The target was a flavodoxin-like domain-containing protein from Methanomicrobia, possibly a single domain of the full protein. Its binding site consisted of a strand available for backbone pairing, together with neighbouring loops and helices that presented both nonpolar and charged side chains.

Target sequence: MSDFEVIYYSRGGNTKRLADAIAGELGVKAVDVKTAALSPDVKIIFLGSGCYGGKPGEDMVKFIQSGKLSGRKVALFGTSMGGIGKEVDEMAAALRQKGANVVGSYFCKGKGLLIFSRGHPNQDEIDGARKFAKEMAS

Starting minibinder, 71 residues: QRVYRFRRGDERIVLRVERDRDGRRQVVADVVRPDGSRSRYEISEDEVRARLAAGRPSVLDEIPPAPDLLQ

Structure prediction before any mutation:
């Protein structure tokens, strides 16, 4: 009987770490987008993806394009090597085009091959994701 | 119209009023942290008023009681 769902796509685990932190804050479990089933009763659906070639993951794109999120409140999260949120911007645009109500977003850096991206997401960034979840739940 | 900029601890917060595609007012709050991570909240005018009336904790706790945000 949860007000929330947390759904993610993650190849390297960066976005899964955010998803788990968000889900833990909300008292639910994060679900891989490939196996996600939407409940009509949840108030906010959290969707998250890593950034692959400047875009969200392909399975997340397919999920958004399905139209199943029309009319629903959606909160977004993402990780990328540069931490600039292109994946979140792309998800938001696609969701709005499909009639979803995007009500918030969070993004941070994720681990990549470059030395300045090592150690990301760090604890502060994970705590930022928890704070985001708490704000959205309030 | 108006943009409010302030700090909450090490976070920089920018609040502004925008109109959505239906012409309804909403508050947009951007929170930027020193590590570059960012949260954005898009809160309808009705939800802003409900939160303020209920005294619920939120990023909106930093908004002064300024009528021009919601006028």
């Amino acid at each position: 009987m949860s007000d929330f769902e947390v759904i993610y796509y993650s190849r390297g685990g960066n976005t899964k770490r955010l998803a788990d932190a968000i889900a833990g804050e909300l008292g639910v479990k994060a679900v891989d987008v490939k196996t996600a089933a939407l409940s009509p009763d949840v108030k906010i659906i959290f969707l998250g993806s890593g950034c692959y070639g400047g875009k969200p993951g392909e399975d997340m794109v397919k999920f958004i394009q399905s139209g199943k999120l029309s009319g629903r409140k959606v909160a977004l999260f993402g990780t990328s090597m540069g931490g600039i949120g292109k994946e979140v911007d792309e998800m938001a645009a696609a969701l709005r085009q499909k009639g979803a109500n995007v009500v918030g977003s969070y993004f941070c850096k994720g681990k990549g091959l470059l030395i300045f991206s090592r150690g990301h997401p760090n604890q502060d960034e994970i705590d930022g994701a928890r704070k985001f979840a708490k704000e959205m739940a309030s | 119209q108006r943009v409010y900029r302030f700090r909450r601890g090490d976070e920089r917060i920018v609040l502004r009023v925008e109109r959505d595609r239906d012409g309804r007012r909403q508050v947009v709050a951007d929170v930027v942290r020193p590590d570059g991570s960012r949260s954005r909240y898009e809160i309808s005018e009705d939800e802003v008023r409900a939160r303020l009336a209920a005294g619920r904790p939120s990023v909106l706790d930093e908004i002064p009681p300024a009528p021009d945000l919601l006028q």

All structures and effects on binding described here were computed, and none was measured. In the starting design, binder residues R38, R40 and E42, on the fourth strand, formed backbone hydrogen bonds with target F107, S105 and V103, respectively. Binder S37 lay against target Y106 and C108, binder Y41 rested on target F132, E135 and M136, and binder E11 formed a salt bridge with target K131. Each variant was made from the best design so far and compared with it.

The first variant combined the binder replacements G9->D and D68->L and was about level with the start by the score. Both positions lay in loops, and neither held a steady contact with the target before or after. The starting design was retained.

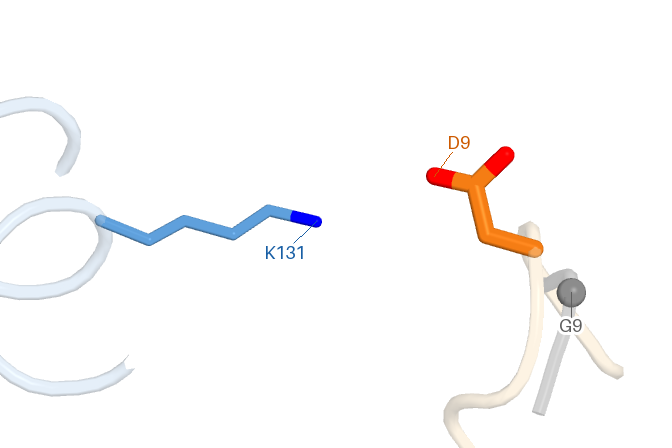
Binder replacement G9->D is shown with target K131, with the old side chain in gray, the new one in orange and target residues in blue. Dashes in these pictures mark polar contacts in a single prediction; only those that persist from model to model count as bonds in the text.

Y41->F and E42->F, on the fourth strand, gave a variant that was superior by the score. Binder F41 kept the packing on target F132, E135 and M136 without the tyrosine hydroxyl. At position 42, phenylalanine gave up a salt bridge with target R96, preserved the backbone bond to V103 and extended its packing to V102 and G104. Binder R33 also settled against target G128. Broader nonpolar contact may have outweighed the lost charge pair, although neither replacement was tested alone. Both were carried forward.

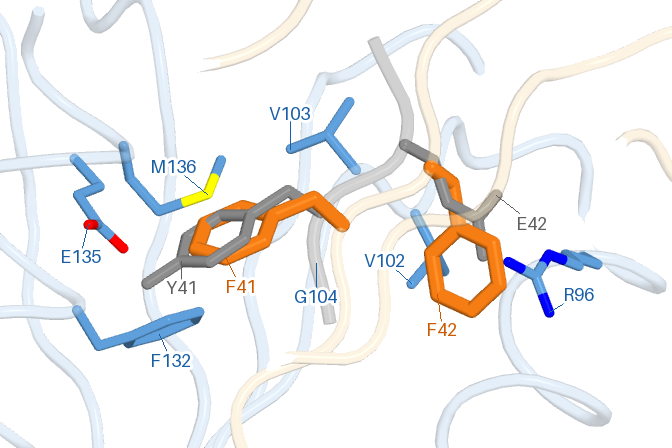
Y41->F and E42->F are shown with target R96, V102, V103, G104, F132, E135 and M136.

The loop replacement D35->G proved far superior by the score. Binder D35 had sat close to target D124 and E125, placing negative charges together. Glycine only grazed D124, and binder R33 gained a salt bridge with that residue. Removing the carboxylate probably relieved repulsion and let the arginine engage the acidic patch. This variant, carrying G35, F41 and F42, became the best design so far.

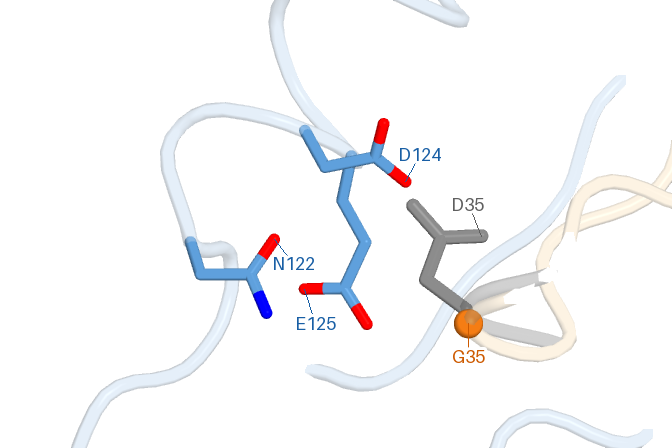
D35->G is shown with target N122, D124 and E125.

With F41->Y and F42->E, which restored the original strand residues, the design was far inferior by the score. Binder Y41 packed on the same residues as F41, while E42 recovered the salt bridge with target R96 but lost contact with G104. The bridge between binder R33 and target D124 also disappeared. The phenylalanine pair was thus favored both with and without G35, and it was kept.

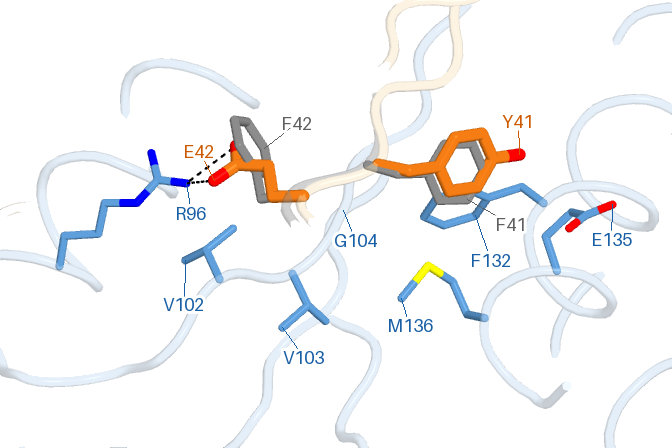
F41->Y and F42->E are shown with target R96, V102, V103, G104, F132, E135 and M136.

A variant carrying the loop replacements R56->Q and V59->A was inferior by the score. Binder R56 had formed a hydrogen bond to the backbone of target S138, which glutamine did not reproduce. Binder V59 had no steady contact in the best design so far, and alanine only brushed target E135. The missing hydrogen bond was a plausible cause, though this variant did not isolate it.

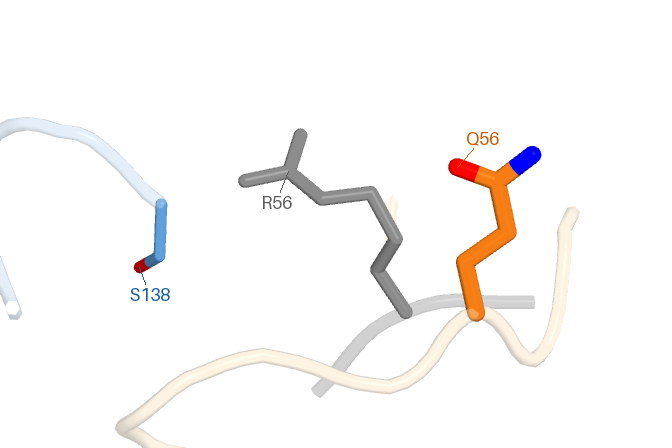
R56->Q is shown with target S138.

Combining R8->I on the first strand with R21->S in a loop made the design far inferior by the score. Binder R8 had formed a salt bridge with target E135, despite lying near the positive K131, and binder R21 had lightly touched target R96. Neither new residue maintained a contact. Loss of the bridge may have cost more than was gained from new packing of binder V59 on target E135.

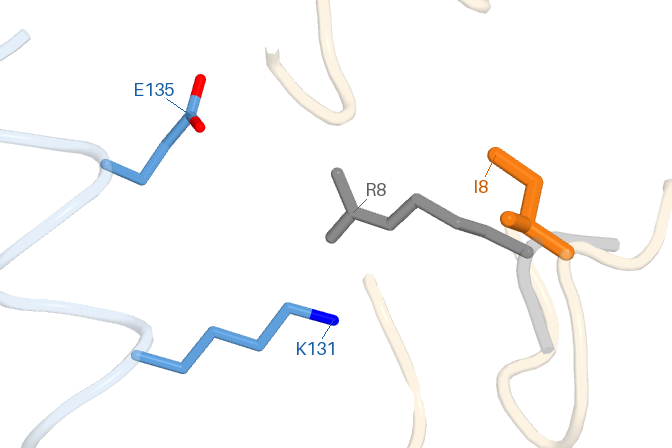
R8->I is shown with target K131 and E135.

On its own, R56->L was inferior by the score. The leucine side chain could not donate a hydrogen bond to the backbone of target S138 and found no steady packing in exchange. This single replacement supported a contribution from the arginine at binder position 56.

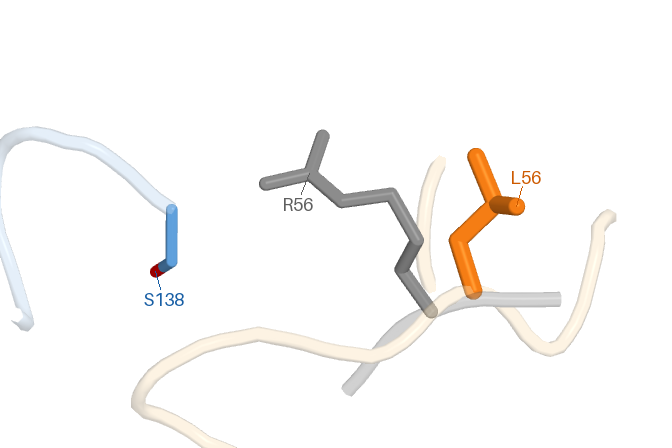
R56->L is shown with target S138.

The variant with R8->E and E11->D was far inferior by the score. On the second strand, binder D11 retained the salt bridge with target K131 despite its shorter side chain. Reversing the charge at binder position 8 removed both the proximity to K131 and the bridge to target E135. The contacts pointed toward position 8, but a cost from shortening E11 could not be excluded.

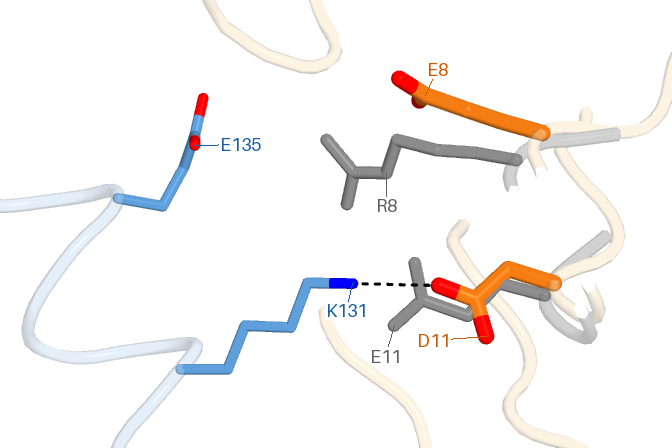
R8->E and E11->D are shown with target K131 and E135.

By the score, R40->W on the fourth strand was far inferior. Tryptophan kept the backbone pairing with target S105, added a hydrogen bond to it and packed along V102 to S105. Other contacts shifted as well: binder S39 gained packing on target Y106 and F132, but binder F41 lost target F132, F42 lost G104, and R33 exchanged its salt bridge with D124 for a bond to that residue's backbone. The bulky ring may have won its contacts by disturbing more useful ones.

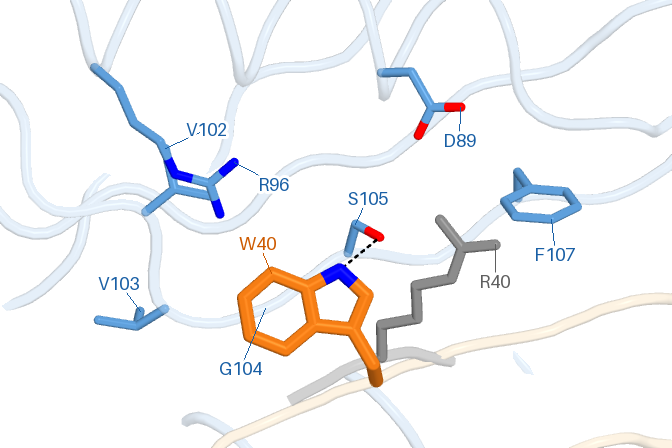
R40->W is shown with target D89, R96, V102 to S105, and F107.

E11->W yielded a variant that was far inferior by the score. Where glutamate had formed a salt bridge with target K131, tryptophan made only glancing contact. The bridges from binder R8 to target E135 and from binder R33 to target D124 were lost too, suggesting that E11 helped hold a wider network of charge pairs in place.

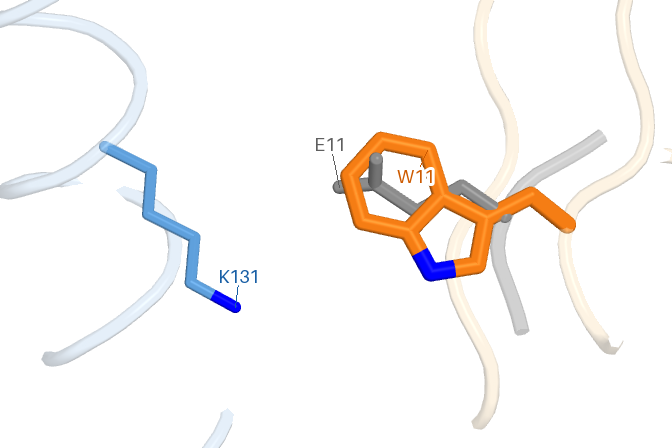
E11->W is shown with target K131.

Together, R8->Y and R38->L were inferior by the score. Binder L38 preserved both the backbone bond and the packing with target F107, whereas Y8 lost the salt bridge with target E135. New packing of binder F42 on target R96 and binder V59 on target E135 apparently did not compensate.

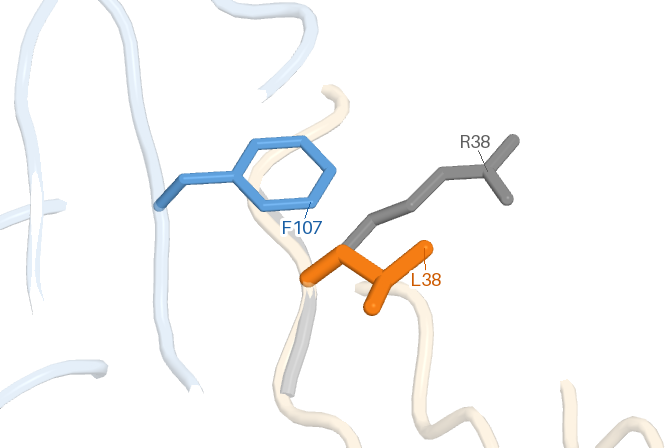
R38->L is shown with target F107.

The replacement R56->P left the design inferior by the score. Proline lost the hydrogen bond to target S138, although the backbone of binder V59 gained one to target E135. Glutamine, leucine and proline had each failed to keep the S138 contact, suggesting that it needed both the reach and the donor groups of arginine.

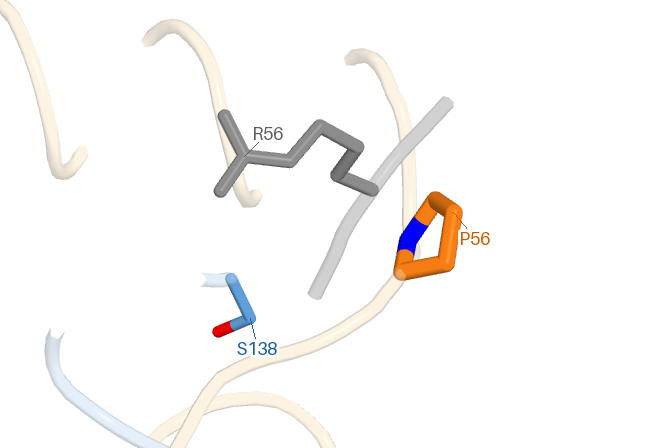
R56->P is shown with target S138.

A variant pairing R21->E in a loop with A54->S in the first helix was inferior by the score. Binder position 21 lost its faint contact with target R96, and position 54 had no steady contact in either form. These local changes explained little, although the salt bridge between binder R8 and target E135 was also lost.

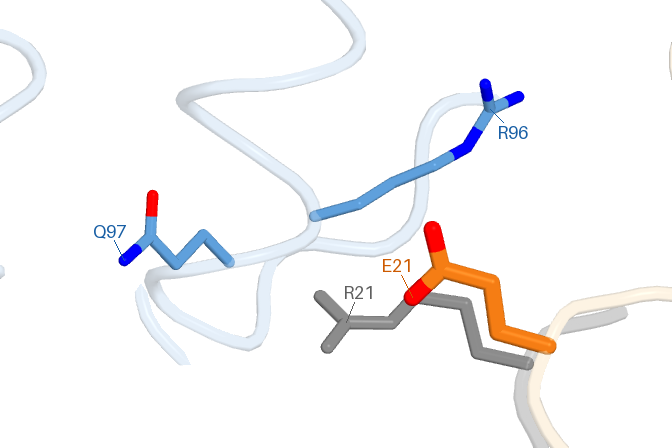
R21->E is shown with target R96 and Q97.

When R33->H on the third strand was combined with F42->T, the result was far inferior by the score. Histidine lost the salt bridge with target D124 and the packing on G128, and scarcely reached Y106. Threonine kept the backbone bond to target V103 but not the packing on V103 and G104. Either loss, or both, could have accounted for the decline.

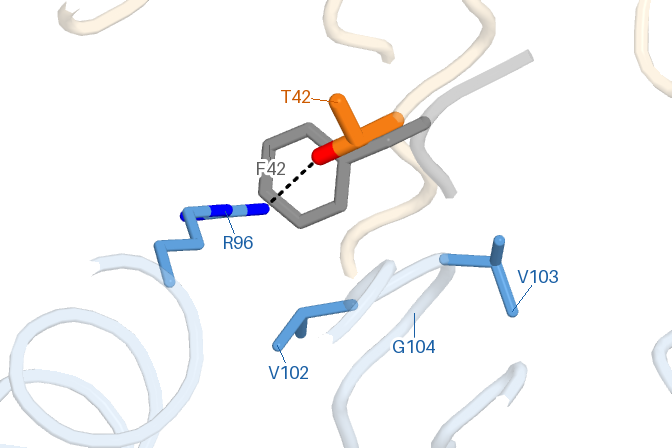
F42->T is shown with target R96, V102, V103 and G104.

S39->V, on the fourth strand, was far inferior by the score. Serine had lightly touched target S105, Y106 and F132, whereas valine packed on F132. Binder R33 shifted from target D124 toward K131 and formed a salt bridge with E135, while binder R8 lost its own bridge to that residue. Even modest extra bulk here appeared to rearrange the nearby charge pairs.

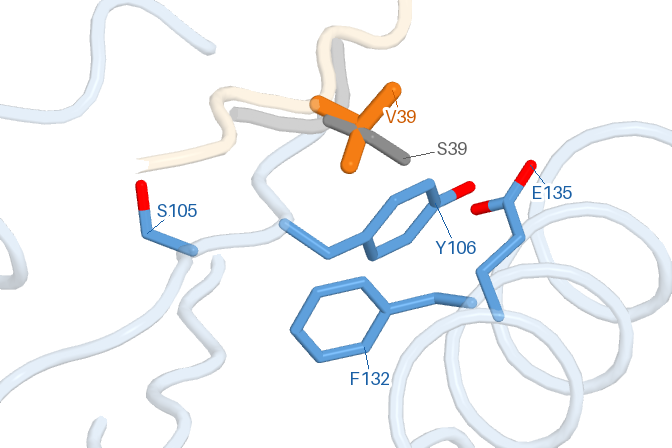
S39->V is shown with target S105, Y106, F132 and E135.

The variant bearing R8->D and S39->W was far inferior by the score. The binder could not be placed reliably on the target, so no new contacts could be assigned. An acid in place of the arginine that had paired with target E135, and a large ring in place of a small serine, were both plausible liabilities.

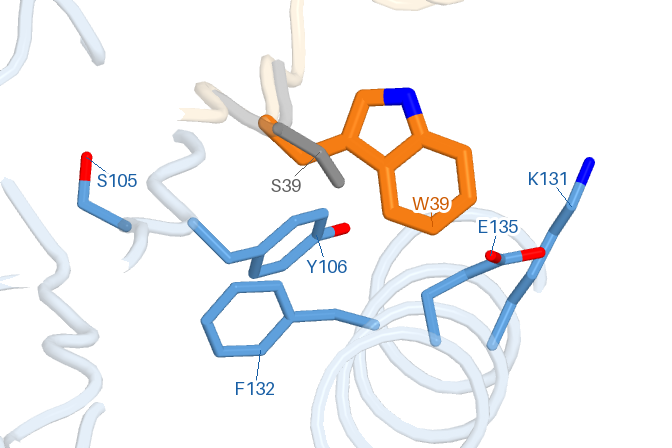
S39->W is shown with target S105, Y106, K131, F132 and E135.

The best design overall carried D35->G, Y41->F and E42->F. It was far superior to the start by the score, and its interface was predicted with confidence.

Final sequence: QRVYRFRRGDERIVLRVERDRDGRRQVVADVVRPGGSRSRFFISEDEVRARLAAGRPSVLDEIPPAPDLLQ

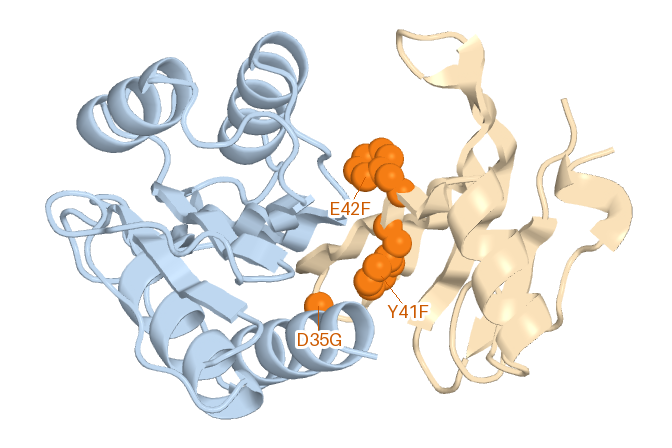
The whole final complex is shown with the target in pale blue, the binder in pale orange and the side chains that differ from the start as orange spheres.

Against this target, the predictions favored a binder strand that paired through the backbone of positions 38, 40 and 42 with target F107, S105 and V103, with binder S37 against target Y106 and C108. Phenylalanines at 41 and 42 were preferred as a pair, the first covering target F132, E135 and M136 and the second V103 and G104. Around this strand, predicted binding was best with long charged side chains: binder R8, E11 and R33 bridging to target E135, K131 and D124, respectively, and binder R56 reaching the backbone of target S138.

The predictions favored glycine over an acid at binder position 35, beside target D124 and E125. They disfavored removing the charged partners, enlarging binder S39 or placing tryptophan at position 40, where added packing came at the expense of established contacts.